A tyrosine on one of the target's helices sits in the middle of this site, with an isoleucine and acidic side chains to one side and a lysine leading into a loop and strand on the other. The target is a response regulator from Fibrobacterota, possibly just one domain of it, and the binder is a 117-residue nanobody. The structures here are models, and every effect on binding is predicted from them rather than measured.

Target sequence: MNTPPKILIIDDSHDALDMLEIMLYKEYDIMTSLNGFDGLKRAEEETPDLIITDIMMPVMDGIRLFNNLKKQSKTAHIPVIAVTSFLKKITRRSLRNIGFDAVISKPFDRKLILDTINKILLKAVPVETSNDGPQT

Starting nanobody: QVQLVESGGGLVQAGDSLRLSCAASGRTDGIRVLGWFRQAPGKERERVASILPSSGATDYADSVKGRFTISRDNAKRTLYLQMNTLKPEDTAVYYCAAWFNSRLSYWGQGTQVTVSS

The two are predicted to dock like this:
């Protein structure tokens, strides 16, 4: 079955959620959350194939969200893209060291976000070409 | 559960304007994205413009930016496409579409727009 991947977008800005949804709706099944708590709950219930989260959010920021996702077996495997409005090389490296699968600075164009998602999802797809293994 | 009906197409000269309308009926609550698509003879259907009902945010194909404007009237459940400075390359069947999610979309029957040089 060739179903579109499910992507959960978490950002406390309605404008940011809108922009990402209108960029991605044709290729992916989009879910949105306005905060980290709702996002964490939605991720557990819906088990999306990928999560896009802002870092600077009130109450539960994107790093706390990431850590909570990785502590739960149901969500630990889900790749996470961090997006942020201001990103220095040090900040990008720090987020990558934490374990985010990609880090994107705002503003970004549609090509950048689509290419990043596709690259990550291709790595997450099980490889079936070697299922038989070596013959002896 | 959603019906979409396009109108306003026709034959026009290059440089003319046309306004397409799409009347929506049925259960329209929960529509996430509304859009206009087009399909020229021998070509794949392509996105022209999209709008989010919730915020009014829009996006356009590069080929129509600055010439076409998508808008809607929530009270009348009507989506519009204002097409200015039409070119022969804009000749196509234009479709209105509504998405609840990537798996649940509804499409109109289309309206022909023909732009002669």
């Amino acid at each position: 079955m060739n179903t579109p991947p499910k992507i959960l977008i978490i950002d406390d800005s309605h404008d940011a959620l809108d922009m990402l949804e209108i960029m991605l709706y044709k290729e992916y099944d989009i879910m949105t959350s306005l905060n980290g708590f709702d996002g964490l709950k939605r991720a557990e219930e819906e088990t999306p194939d990928l999560i896009i989260t802002d870092i600077m959010m009130p109450v539960m920021d994107g790093i706390r969200l990431f850590n909570n996702l990785k502590k739960q077996s149901k969500t630990a495997h889900i790749p996470v893209i961090a997006v942020t409005s201001f990103l220095k090389k040090i900040t990008r490296r720090s987020l990558r060291n934490i374990g985010f699968d990609a880090v994107i600075s705002k503003p970004f164009d549609r090509k950048l976000i689509l290419d990043t998602i596709n690259k990550i999802l291709l790595k997450a797809v099980p490889v079936e070409t070697s299922n038989d293994g070596p013959q002896t | 559960q959603v019906q979409l009906v396009e109108s306003g197409g026709g034959l026009v000269q290059a440089g003319d304007s046309l306004r397409l309308s799409c009347a929506a009926s049925g259960r329209t609550d929960g529509i996430r994205v509304l859009g206009w698509f087009r399909q020229a003879p021998g070509k794949e259907r392509e996105r022209v413009a999209s709008i989010l009902p919730s915020s009014g945010a829009t996006d356009y194909a590069d080929s129509v930016k600055g010439r076409f404007t998508i808008s809607r009237d929530n009270a009348k459940r009507t989506l519009y496409l204002q097409m200015n400075t039409l070119k022969p390359e804009d000749t196509a069947v234009y479709y209105c579409a509504a998405w609840f999610n990537s798996r649940l979309s509804y499409w109109g029957q289309g309206t022909q727009v023909t732009v002669s040089s």

Numbering runs sequentially along each chain, with no antibody scheme. At the start, the binder's Val33, Ser50 and Trp99 surround target Tyr25, and framework Phe37 rests against target Lys26. CDR2 covers target Asp18 and Ile22, Arg32 in CDR1 pairs with target Glu21, and CDR3 reaches target Thr3, Pro4 and Asp29.

## Design 1: Ser55→Gln

Under Ser55→Gln, the predicted affinity drops. The CDR2 serine hydrogen-bonds to Asp18 on the target helix, while the glutamine variant has no reliable placement on the target. Glutamine can donate hydrogen bonds too, but its longer side chain may overshoot a partner that serine's short hydroxyl reaches comfortably. The starting nanobody stays.

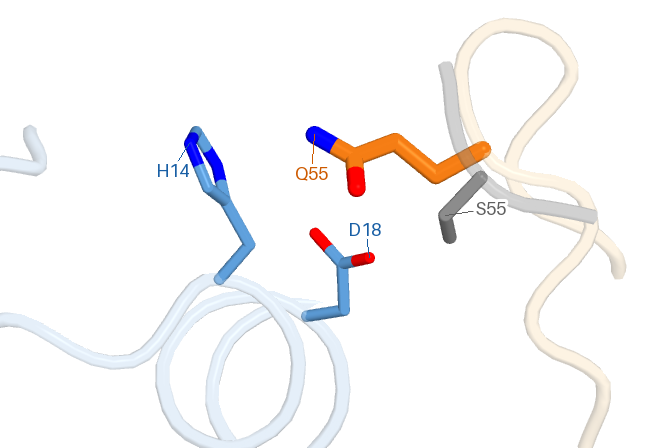
Ser55→Gln near target His14 and Asp18, with the old side chain in gray, the new one in orange and target residues in blue. Only one of the repeated predictions is pictured each time, with dashes for its possible hydrogen bonds; the discussion ignores those that don't recur across predictions.

## Design 2: Asn101→Met

Asn101→Met comes out as affinity-lowering in the model. Asn101, in CDR3, only grazes target Asp29, and with methionine the complex cannot be modelled with confidence. So slight a contact explains little, though a long, greasy side chain could be awkward beside a carboxylate. The edit is dropped.

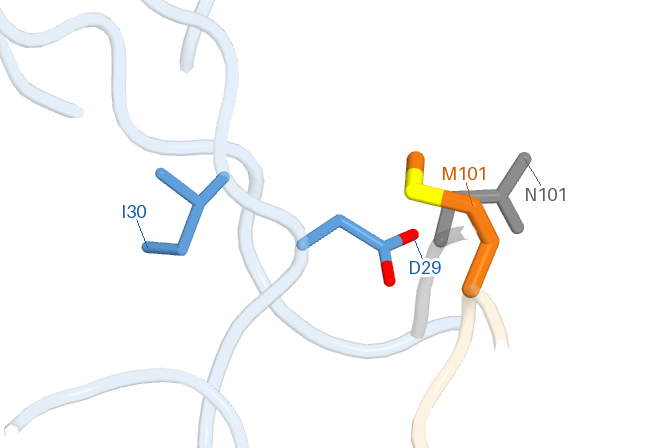
Asn101→Met beside target Asp29 and Ile30.

## Design 3: Arg32→Asp + Val33→Tyr

Set against the best design so far, still the starting one, Arg32→Asp + Val33→Tyr is predicted to bind less well. These CDR1 positions supply a salt bridge to target Glu21 and packing against target Tyr25, and the variant finds no convincing pose. Aspartate would face Glu21 with a like charge, and tyrosine needs much more room than valine. Either could be responsible, and neither is kept.

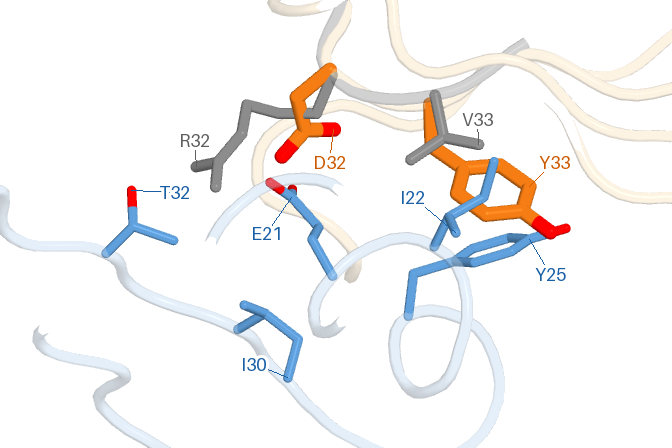
Arg32→Asp + Val33→Tyr laid onto the earlier design's pose, with target Glu21, Ile22, Tyr25, Ile30 and Thr32.

## Design 4: Ser102→Ala

With Ser102→Ala in place, the binder plausibly binds better, going by the prediction. Serine at this CDR3 position lies against target Pro4 and Asp29. Alanine keeps those contacts, also meets target Tyr28, and hydrogen-bonds to Asp29 through its backbone. Losing the hydroxyl probably lets the loop settle closer, with the main chain doing the polar work. This becomes the best design so far.

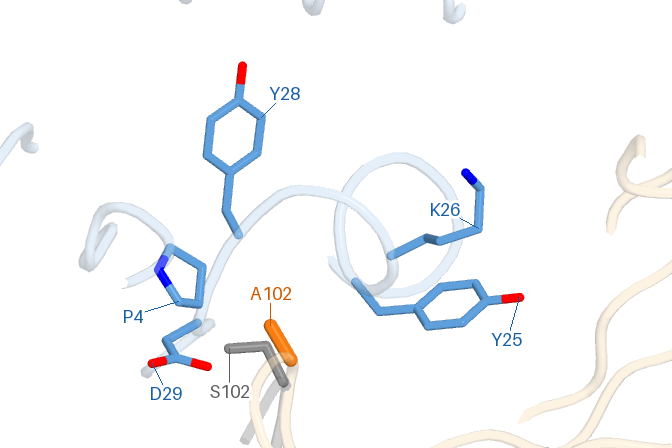
Ser102→Ala among target Pro4, Tyr25, Lys26, Tyr28 and Asp29.

## Design 5: Asn101→Gly

Under Asn101→Gly, the computed affinity hardly moves. Glycine brushes target Asp29 much as asparagine does, although binder Arg103 stops packing against target Thr3. Taken with the methionine result, this suggests that the amide contributes little, but that the position does not accept just any replacement. Asn101 stays.

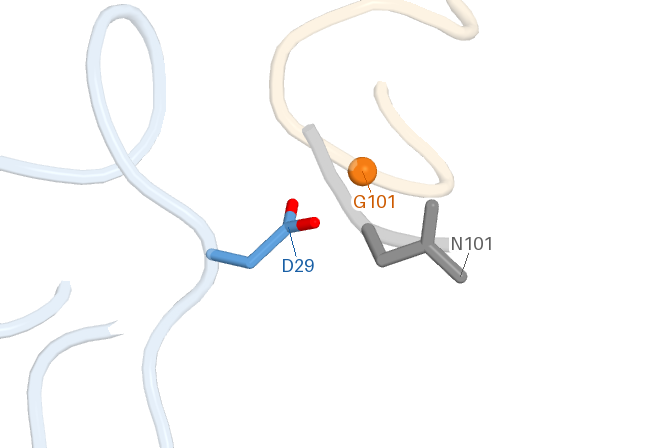
Asn101→Gly next to target Asp29.

## Design 6: Leu52→Tyr + Ala102→Glu

The model classes Leu52→Tyr + Ala102→Glu as strongly affinity-lowering. In the best design so far, Leu52 in CDR2 lies on target Asp18 and Ile22, and Ala102 tucks against target Pro4, Tyr28 and Asp29. The variant yields no dependable pose. Glutamate would bring bulk and negative charge close to Asp29, while tyrosine might crowd the helix. Their effects cannot be separated, and both are discarded.

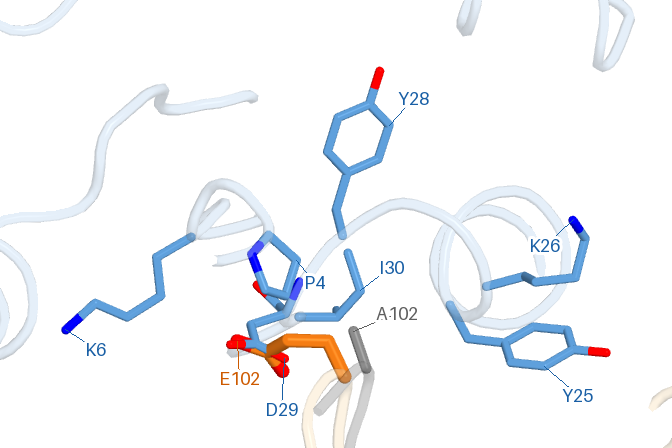
Ala102→Glu laid onto the earlier design's pose, with target Pro4, Lys6, Tyr25, Lys26, Tyr28, Asp29 and Ile30.

## Design 7: Ser54→Gly

Compared with the best design so far, Ser54→Gly is about equal in predicted binding. Neither residue at this CDR2 position makes a lasting contact with the target, so removing the side chain apparently costs nothing, and any extra flexibility brings no clear benefit. Ser54 is retained.

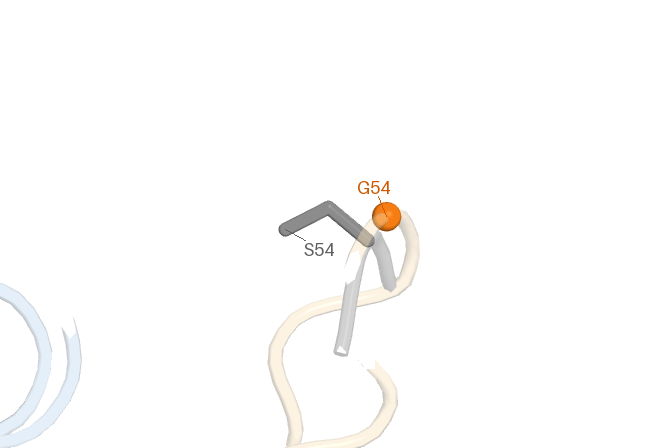
Ser54→Gly, with no target residue close enough to be drawn.

## Design 8: Val33→Ile + Arg103→Val

With Val33→Ile + Arg103→Val in place, the binder is expected to bind far worse. Before the edits, Val33 touches target Tyr25, and Arg103 in CDR3 lies along target Thr3 and Pro4, hydrogen-bonding to the threonine. Afterwards the model cannot settle on a complex. Valine lacks arginine's reach and hydrogen-bond donors, but isoleucine's extra carbon beside Tyr25 could also matter. Neither edit goes forward.

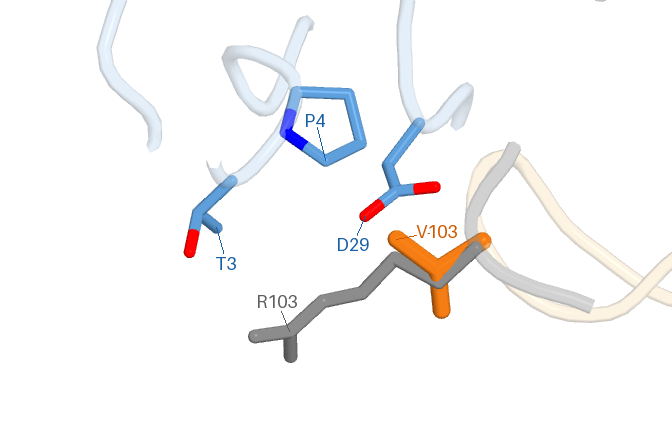
Arg103→Val laid onto the earlier design's pose, with target Thr3, Pro4 and Asp29.

## Design 9: Leu52→His + Trp99→Glu

Under Leu52→His + Trp99→Glu, the predicted affinity falls steeply. Leu52 covers target Asp18 and Ile22, and Trp99 in CDR3 presses against target Tyr25 and Lys26. No trustworthy pose remains once both are replaced. Glutamate might look like a partner for the lysine, but it gives up a broad aromatic face, and histidine is a more polar cover for Ile22. The blame cannot be divided, and the pair is rejected.

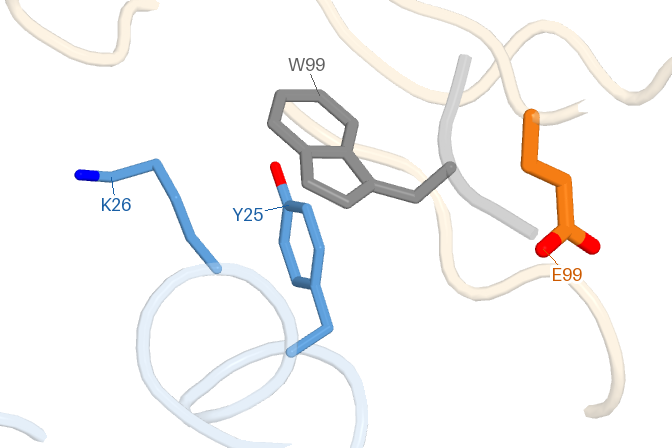
Trp99→Glu laid onto the earlier design's pose, with target Tyr25 and Lys26.

## Design 10: Val33→Leu

Val33→Leu registers as strongly affinity-lowering in the prediction. Valine's packing on target Tyr25 gives way to an uncertain placement of the whole binder. This time the edit stands alone, so position 33 is sensitive even to a conservative swap. A tight space against the ring is a reasonable inference, and it fits the earlier pairs containing the larger tyrosine and isoleucine. Val33 stays.

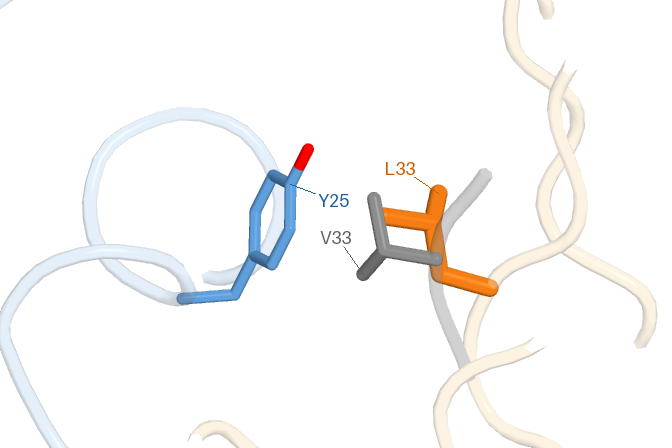
Val33→Leu beside target Tyr25.

## Design 11: Pro53→Ala + Trp99→Tyr

Measured against the best design so far only by prediction, Pro53→Ala + Trp99→Tyr comes out superior. Tyr99 packs against target Tyr25 and Lys26 just as tryptophan does, and position 53 in CDR2 has no stable target contact either way. Next door, binder Leu52 now reaches target Glu21 as well. The smaller ring may fit more easily, or removing proline may let CDR2 adjust, but no variant tests either alone. Both edits are carried forward.

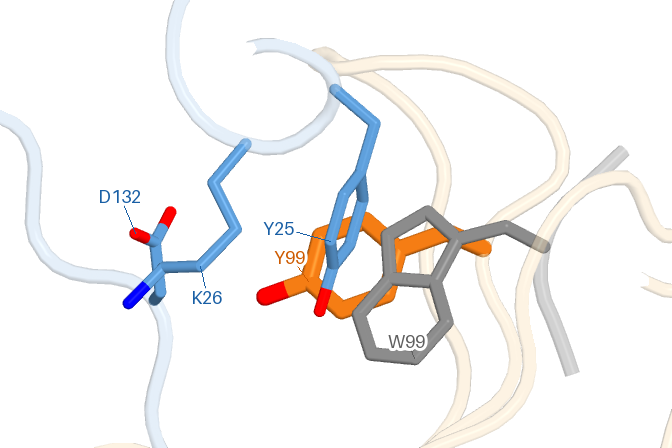
Trp99→Tyr with target Tyr25, Lys26 and Asp132.

## Design 12: Asp59→Met

With Asp59→Met in place, the modelled binding is far weaker. In the best design so far, this CDR2 aspartate touches target Ile22 and forms a salt bridge with target Arg110. Methionine keeps the Ile22 contact and adds target Met23, but the salt bridge goes, the binder shifts, and its Ser50 no longer packs on target Tyr25. The extra hydrophobic contact seems a poor trade for a charge pair that may hold the binder in register. Asp59 is kept.

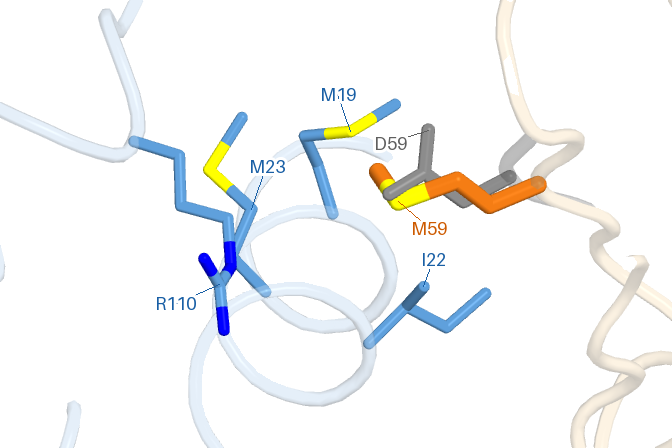
Asp59→Met among target Met19, Ile22, Met23 and Arg110.

## Design 13: Leu52→Ile

Under Leu52→Ile, the computed affinity goes down. Leucine spans target Asp18, Glu21 and Ile22, whereas isoleucine holds the last two and loses Asp18. The two are isomers, so shape is the likely cause: branching nearer the backbone changes how the side chain lies along the helix. The earlier pairs with tyrosine and histidine are consistent with a preference for leucine's shape, though they cannot prove it. Leu52 remains.

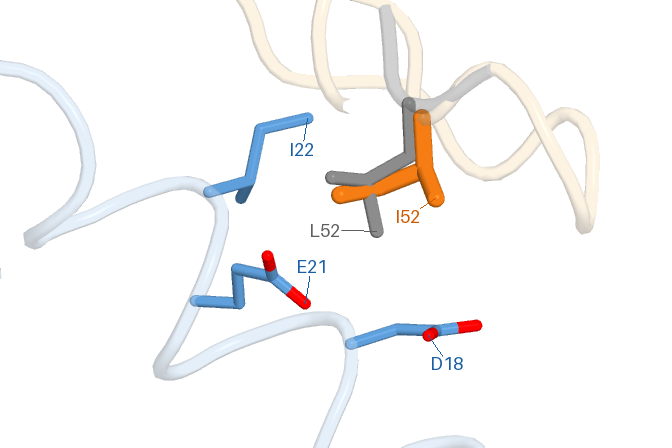
Leu52→Ile against target Asp18, Glu21 and Ile22.

## Design 14: Ala57→Thr

Ala57→Thr is predicted to be affinity-enhancing. Alanine at this CDR2 position simply rests against target Asp18, and threonine keeps that packing while adding a hydrogen bond. Asp18 is now engaged by the binder's Ser55 and Thr57 together, which suggests that short hydroxyl side chains suit this carboxylate. This is the new best design so far.

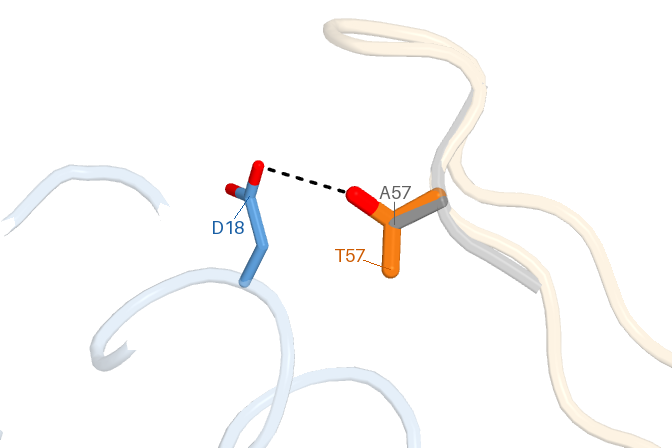
Ala57→Thr beside target Asp18.

## Design 15: Ser105→Pro

Set beside the best design so far, Ser105→Pro shows superior predicted binding. Neither residue at this CDR3 position holds a contact with the target, and the gains appear nearby. Binder Ala102 now packs on target Glu27, while binder Arg103 makes a main-chain hydrogen bond with target Lys26 and also bonds to the backbone of Glu27. Proline restricts the backbone, so it may hold CDR3 in a shape that fits the end of the helix. The edit is kept.

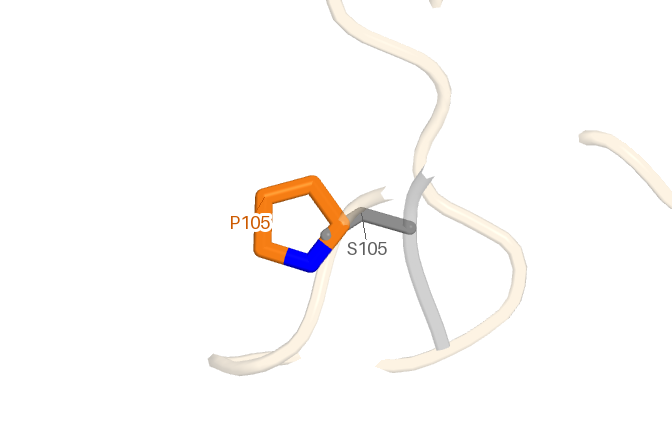
Ser105→Pro, with no target residue near enough to be drawn.

## The resulting binder

The best design overall carries Pro53→Ala + Ala57→Thr + Trp99→Tyr + Ser102→Ala + Ser105→Pro. It is predicted to bind far better than the starting nanobody, and its interface is modelled with confidence.

Final sequence: QVQLVESGGGLVQAGDSLRLSCAASGRTDGIRVLGWFRQAPGKERERVASILASSGTTDYADSVKGRFTISRDNAKRTLYLQMNTLKPEDTAVYYCAAYFNARLPYWGQGTQVTVSS

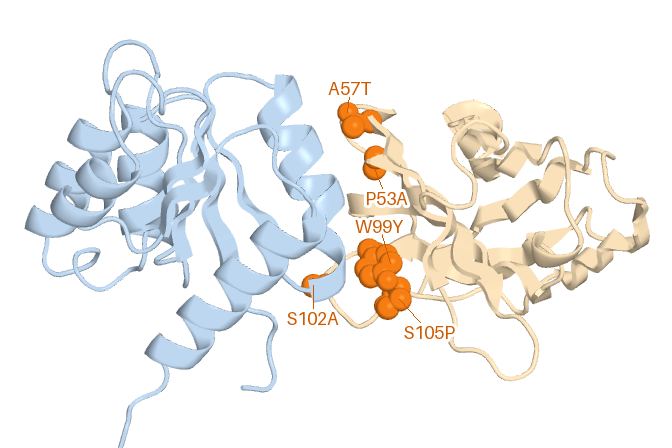
The whole final complex, with the target in pale blue, the binder in pale orange and the side chains that differ from the start as orange spheres.

## What this target wants

Around target Tyr25, the predictions favor close packing: a compact valine at binder position 33, Ser50 with its hydrogen bond, and an aromatic residue at 99, which joins Phe37 against target Lys26. Along the helix they favor leucine at 52 across target Asp18, Glu21 and Ile22, with short hydroxyl side chains at 55 and 57 for Asp18.

The favored design also pairs charges, with binder Arg32 on target Glu21, Asp59 on target Arg110 and Arg103 on target Glu27. Of these, only Asp59 is tested alone. Framework Arg47 sits near the like charge of target Arg110, an untested possible weakness. In CDR3, the models prefer a small alanine at 102, whose backbone bonds to target Asp29, and a proline at 105 that probably shapes the loop.

The predictions argue against enlarging position 33, lengthening 55, changing the branching at 52, and putting methionine at 59 or 101. Acidic residues at 32, 99 or 102 and valine at 103 are also suspect, though each appears only alongside another edit.